A nanobody against a cysteine rich repeat domain protein

The nanobody covers a surface of helices and adjoining loops on a cysteine rich repeat domain protein from Pleurocapsales. All structures and outcomes here are a model's predictions, plausible but untested by experiment.

Target sequence: MKNYLLKFIRLTTLVSVPASLFTITLNFPATAASFGACASSLIDSGITGDQAATACAAALEPKELSACVEKIKNNTAIAGEEALQACYRVRRPAELASCVTSINEQVGGEGKLMALNNCRSSLLPKRYADCVTGLTGSIPNLSGVKAMESCISAETFPPVLFPGQSN

Starting nanobody: QVQLVESGGGLVQPGGSLRLSCVASGFSPDYPNSNWFRQAPGKEREFVAGVRLSTGSTYYADSVKGRFTVSRDDAKNTVYLQMNSLKPEDTGVYYCKRPIRLTFEHLWGQGTQVTVSS

Computed backbone of the complex, before any changes:
């Protein structure tokens, strides 16, 4: 017979983990603090105070903007200003940042601006990054630039499916 | 078993130089790149410099461009980071990182401490 009381005591001890409910999770829209955090993060990424104020004021979610810039800046050789231009008012800043950093980690700094531009212009940045990393991960001699060209061209009218178009 | 081992860290005065090494040992998978990262106390880990191993092309964060140089010795399976004109802001633990091409996994070294202070 199981000791039900001992299991109950252990479960009660584990349930007293509601002390983690003392952590106040501040789920909030843009606030004064979020604009300040955005500006400080952009300045730490090499953005001027005037540019940081302008960019953060225009963002629906200032922390998403600055997180996008910080992730690209900290994980690639892309300058903060270039990262800011890409992250500025893009529909999904987190997806952009993940696309750029995943590709850069796989193909290196050669073509870093191509990754930035293609991730920004791609209809599906996660799929684009998976295409680039998958092809370069499976084809040992495929250059990163060639993979990026192939994957971004696949988002257009491919000649195989639309012969005679876009000559 | 594959390992990345950094070495060459230490204490140096501002304006000084250090050369870090990253040695890959064991059976080596195919690595497209070798990258250097650093982490200062209380800060996020940040990219420093790297090299594309197939071409030898190097790339640098703006904060280190012109002061740091990546080089390599393929016979020793080693990548170097030459750090010149060191500043207190360069203080931190320096890590090398290599992605593994066919598995999409990444190898990290244990890190080497660099301290720039007078």
């Amino acid at each position: 017979m199981k000791n039900y009381l001992l299991k109950f005591i252990r479960l009660t001890t584990l349930v007293s983990v509601p002390a983690s409910l003392f952590t106040i999770t501040l789920n909030f829209p843009a606030t004064a603090a979020s604009f300040g955090a955005c500006a400080s993060s952009l300045i730490d990424s090499g953005i001027t105070g005037d540019q940081a104020a302008t960019a953060c004021a225009a963002a629906l979610e200032p922390k998403e903007l600055s997180a996008c810039v910080e992730k690209i800046k900290n994980n690639t050789a892309i300058a903060g200003e270039e990262a800011l231009q890409a992250c500025y008012r893009v529909r999904r800043p987190a997806e952009l940042a993940s696309c750029v950093t995943s590709i850069n980690e796989q193909v290196g700094g050669e073509g870093k601006l191509m990754a930035l531009n293609n991730c920004r212009s791609s209809l599906l940045p996660k799929r684009y990054a998976d295409c680039v990393t998958g092809l370069t991960g499976s084809i040992p001699n495929l250059s990163g630039v060639k993979a990026m060209e192939s994957c971004i061209s696949a988002e257009t009218f491919p000649p195989v499916l639309f012969p005679g178009q876009s000559n | 078993q594959v390992q990345l081992v950094e070495s060459g860290g230490g204490l140096v005065q501002p304006g000084g130089s250090l050369r870090l090494s990253c040695v890959a040992s064991g059976f080596s998978p195919d690595y497209p790149n070798s990258n250097w990262f650093r982490q200062a106390p209380g800060k996020e880990r940040e990219f420093v410099a790297g090299v594309r191993l197939s071409t030898g092309s190097t790339y640098y964060a703006d904060s280190v461009k012109g002061r740091f140089t990546v080089s390599r010795d393929d016979a020793k399976n080693t990548v170097y980071l030459q750090m010149n004109s060191l500043k207190p802001e360069d203080t931190g633990v320096y890590y090398c990182k290599r992605p593994i091409r066919l598995t999409f996994e990444h190898l990290w070294g244990q890190g080497t401490q660099v301290t720039v202070s007078s």

Numbering is sequential along each chain, rather than by an antibody scheme. Every mutation is made in the nanobody, on the best design so far, called the parent sequence.

What does R52Y+F104R do? R52 in CDR2 hydrogen bonds to the backbone of target V107, while F104 in CDR3 rests against target T133, G134 and G137.

Result: Predicted binding is weaker, and the model cannot place the nanobody reliably. Tyrosine may fail to reproduce arginine's backbone bond, but neither mutation is tested alone.

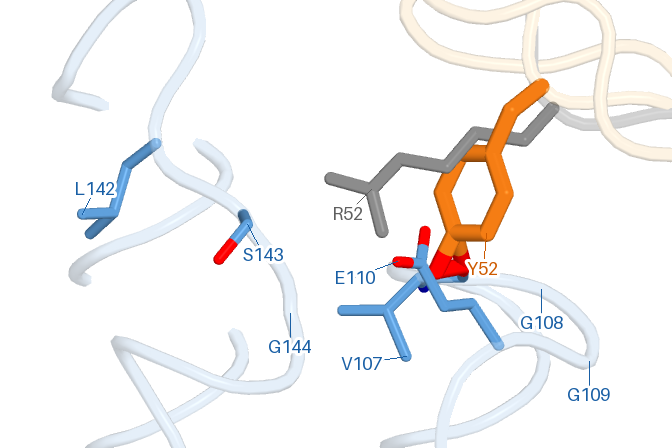
R52Y near target V107 and E110, with the old side chain gray, the new one orange and target residues blue. Throughout, dashed lines are the polar contacts of just the one model drawn; the text follows the consensus of the predictions, so the two can differ.

How about D30H+Y59L? D30 in CDR1 has no lasting contact, and Y59 in CDR2 lies against target G108 and G109.

Result: The pair is predicted to impair binding. With no dependable pose to inspect, we can only suppose that a flat ring covers these glycines better than branched leucine does.

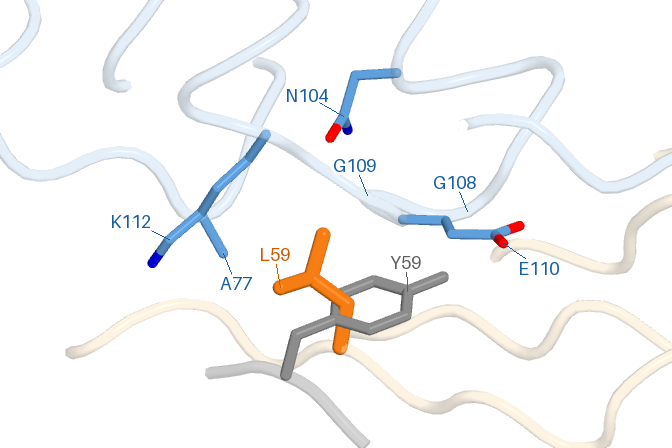
Y59L beside target A77, G108 and G109.

What if CDR3 gains positive charge through F104R+H106K? F104 leans on the target helix around T133, and H106 touches and hydrogen bonds to target E105.

Result: The modelled interface improves, and this variant becomes the parent sequence. R104 forms a salt bridge with target D130, despite target K126 nearby, and K106 forms one with target E105. Pairing with these acids probably outweighs the loss of nanobody N33's bond to target Q106.

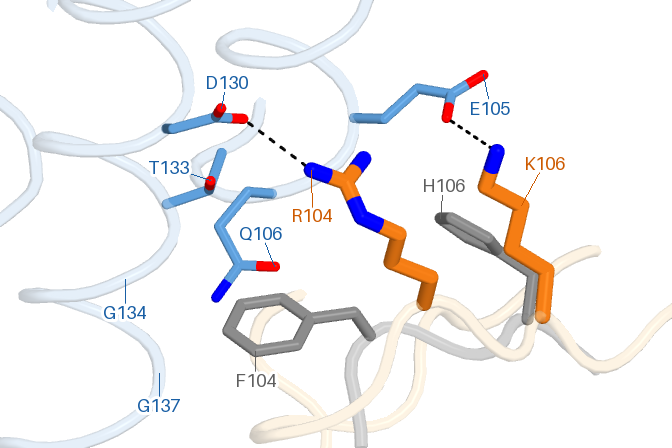
F104R+H106K with target E105, D130 and T133.

Can S28T+N35D matter, when neither CDR1 residue keeps contact with the target?

Result: There is a large predicted gain, and both mutations are carried forward. Neither new residue makes a steady contact, but nanobody N33 regains its bond to target Q106, K97 settles against target E105, and R104 is no longer close to target K126. The effect may be indirect, since contacts at the mutated positions do not explain it.

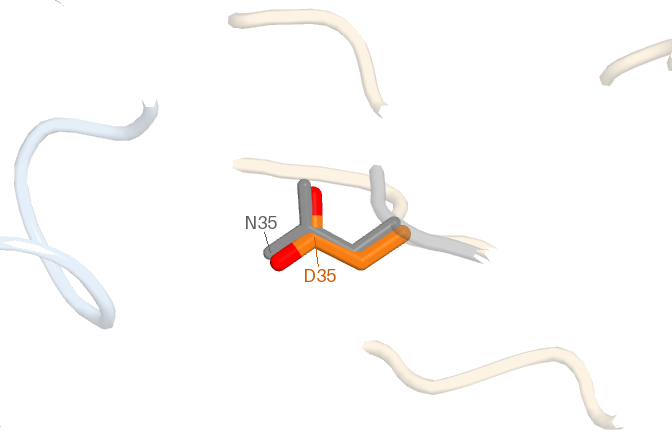
N35D, with no target residue close enough to draw.

What follows from R52K+T103F? R52 now bonds to the backbones of target V107 and L142 and pairs with target E110. T103 in CDR3 has no stable partner.

Result: Predicted binding is much weaker. K52 keeps the salt bridge but loses the backbone bonds, and F103 finds no partner. Charge alone seems insufficient: arginine's broad tip can donate hydrogen bonds across a wider span than lysine's.

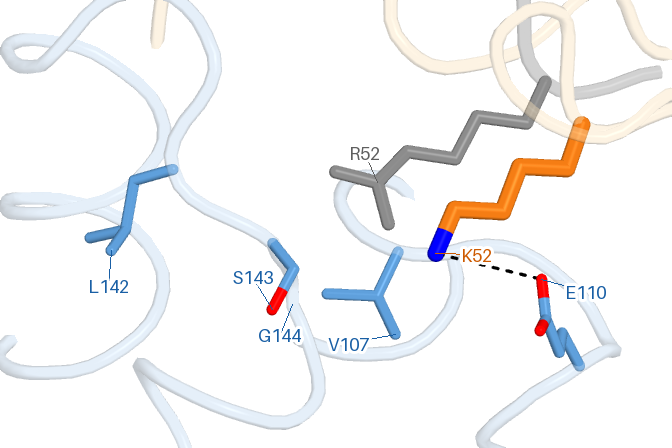
R52K among target V107, E110 and L142.

And R52W+L102N? R52 holds the same backbone groups and glutamate, while L102 in CDR3 sits against target G137 and S138.

Result: This variant is far less likely to bind, by the model, and has no reliable pose. Bulky, neutral tryptophan cannot form the salt bridge, though the loss of leucine may also contribute.

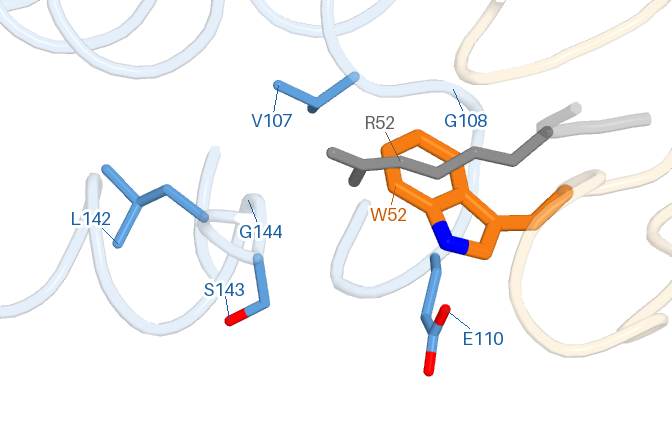
R52W near target V107, E110 and L142.

What would you expect of N33D+T103N? N33 in CDR1 bonds to the backbones of target E105 and Q106, and T103 has no regular contact.

Result: The modelled interface deteriorates sharply. D33 disengages, N103 only grazes target Q106 and T133, and nanobody R52 loses its bond to target V107 and its salt bridge. A likely cause is that aspartate, unlike asparagine, has no side-chain donor for backbone carbonyls.

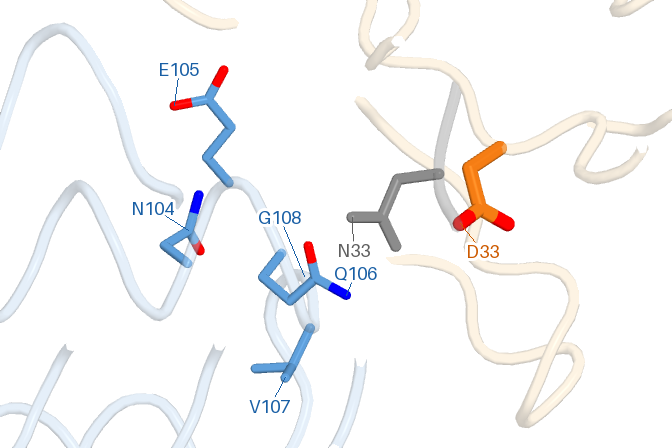
N33D beside target E105 and Q106.

How does R101I+L102S fare? R101 in CDR3 bonds to the backbone of target T136, and both old residues touch target G137.

Result: It brings a large predicted loss. I101 merely brushes target Q106, and S102 has no steady contact. The shorter side chains apparently give up the hold on this helix end.

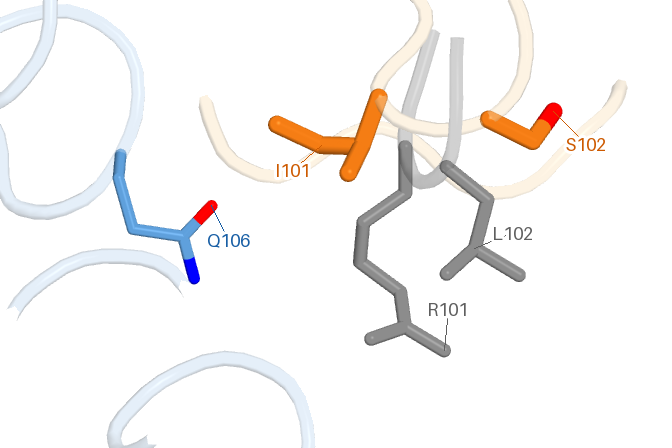
R101I+L102S near target Q106, with the old binder laid onto the new pose.

What about R101K+L102Q, which replaces the same residues along target T136 to S138 while keeping the charge?

Result: This is predicted to impair binding greatly. K101 still meets target G137 but lacks the bond to T136, and Q102 makes no lasting contact. Arginine's reach and shape may matter here, although leucine's packing disappears too.

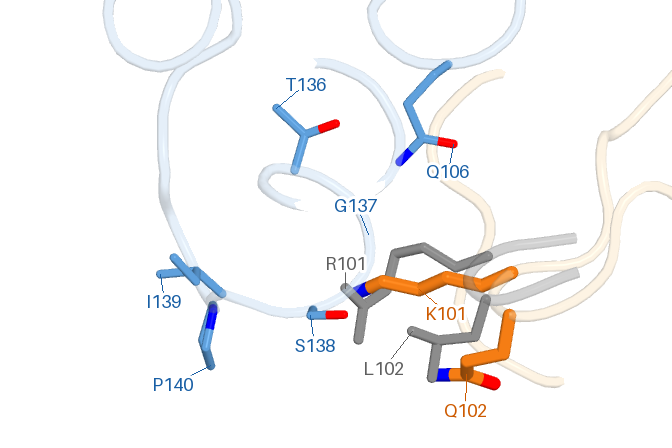
R101K+L102Q by target T136, G137 and S138.

Where does R52H+R101Y lead? The old arginines bond to the target backbone, R52 at V107 and L142, and R101 at T136.

Result: Predicted binding is far weaker, and no trustworthy pose emerges. These rings can form hydrogen bonds, but probably not with arginine's geometry.

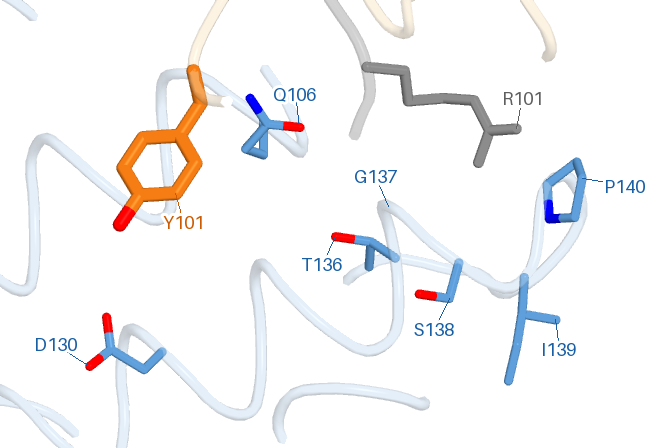
R101Y near target T136 and G137, with the variant laid onto the earlier design's pose.

What happens with R52W+K97Y? R52 pairs with target E110, and K97 in CDR3 lies against target E105 in a salt bridge.

Result: The model finds binding much less likely and settles on no clear arrangement. Removing positive partners from both glutamates is a plausible reason, but K97Y's share is unknown, since the other R52W variant also loses its pose.

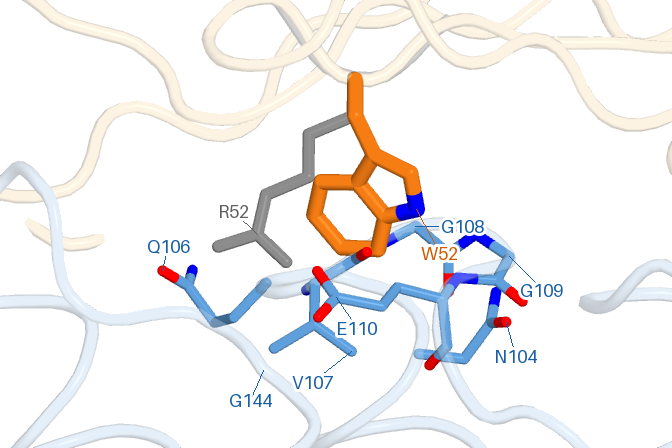
R52W near target V107 and E110, with the variant laid onto the earlier design's pose.

How does R101H+R104K compare? R101 bonds to target T136, whereas R104 now only skims target D130.

Result: The modelled interface deteriorates. H101 bonds to the backbone of target G137 instead, K104 has no stable contact, and nanobody R52 loses its bond to target V107. Retaining a backbone bond at this helix end may limit the damage.

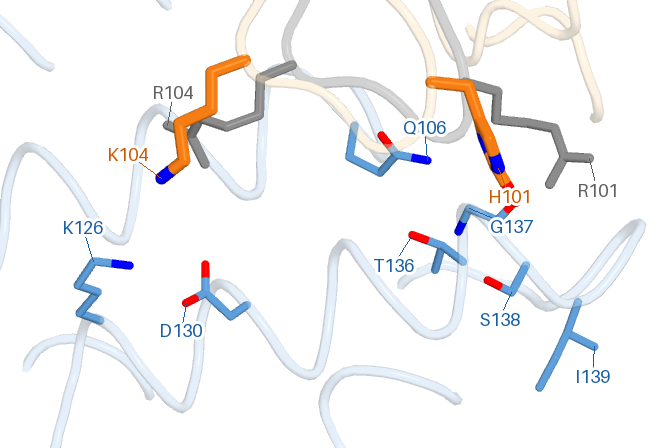
R101H+R104K with target D130, T136 and G137.

What of P99V+L102R? In CDR3, P99 rests on target E105, and L102 on target G137 and S138.

Result: Predicted binding is stronger, making this the parent sequence. V99 still meets target E105, and R102 hardly reaches G137. Elsewhere, nanobody R52 and R101 gain hydrogen bonds to target Q106, and R104 settles against target T133. Replacing rigid proline may let the loop adjust, though the two mutations cannot be separated.

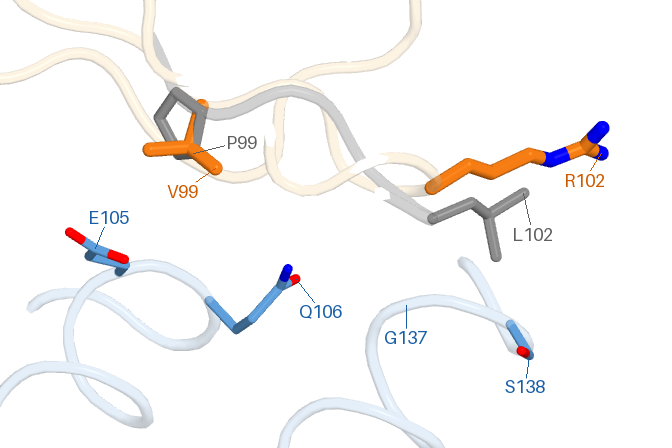
P99V+L102R beside target E105, Q106 and G137.

What does Y59A+R102P change? Y59 covers target A77, G108 and G109, while R102 has only glancing contact with target G137.

Result: The predicted loss is large. A59 scarcely reaches the target, P102 has no steady contact, and nanobody R52 and R101 lose their bonds to target Q106. Alanine probably leaves the glycine loop uncovered, and proline may constrain CDR3.

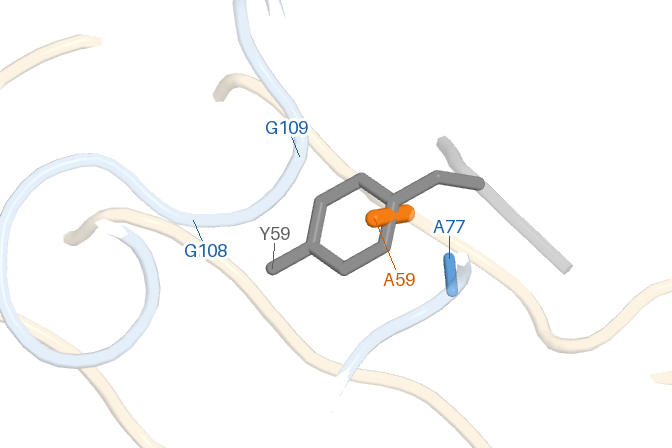
Y59A facing target A77, G108 and G109.

And N33M+R102H? N33 bonds to the backbones of target E105 and Q106, and R102 lightly touches target G137.

Result: This variant is less likely to bind, by the model. H102 gains a bond to the backbone of target G137, but M33 only grazes target E105. As with aspartate, the missing side-chain donor is a likely cost.

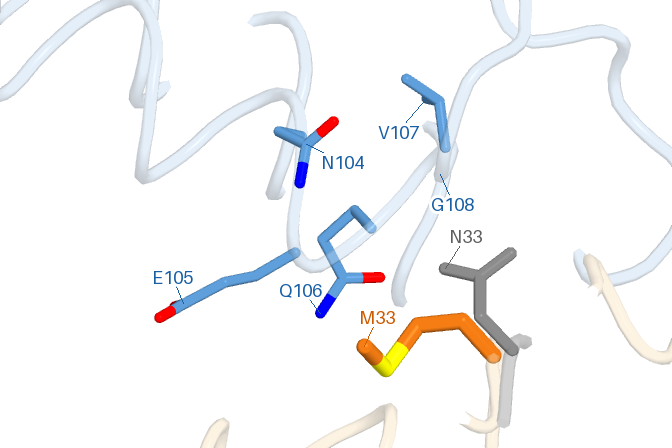
N33M next to target E105 and Q106.

The best design overall therefore carries S28T+N35D+P99V+L102R+F104R+H106K. Its predicted binding is much stronger than the starting nanobody's, and the model is confident of its interface.

Final sequence: QVQLVESGGGLVQPGGSLRLSCVASGFTPDYPNSDWFRQAPGKEREFVAGVRLSTGSTYYADSVKGRFTVSRDDAKNTVYLQMNSLKPEDTGVYYCKRVIRRTREKLWGQGTQVTVSS

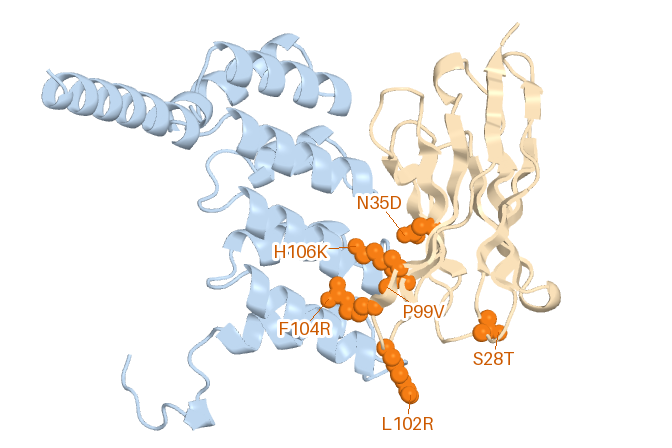
The final complex, with the target pale blue, the nanobody pale orange and side chains that differ from the start as orange spheres.

What, then, does this target want? The predictions favor hydrogen bond donors that reach its backbone: nanobody N33 for target E105 and Q106, R52 for target Q106 and V107, and R101 for target T136. They also favor positive partners for its acids, with K97 and K106 at target E105 and R52 at target E110. Aromatic rings supply packing, Y59 over the target's glycine loop and framework F47, never varied here, along target N75 to A77.

The model also prefers the pairs S28T+N35D, F104R+H106K and P99V+L102R, without showing which member of each matters more. It suggests avoiding lysine or rings in place of R52 and R101, smaller aliphatic residues in place of Y59, and side chains that cannot donate a hydrogen bond in place of N33.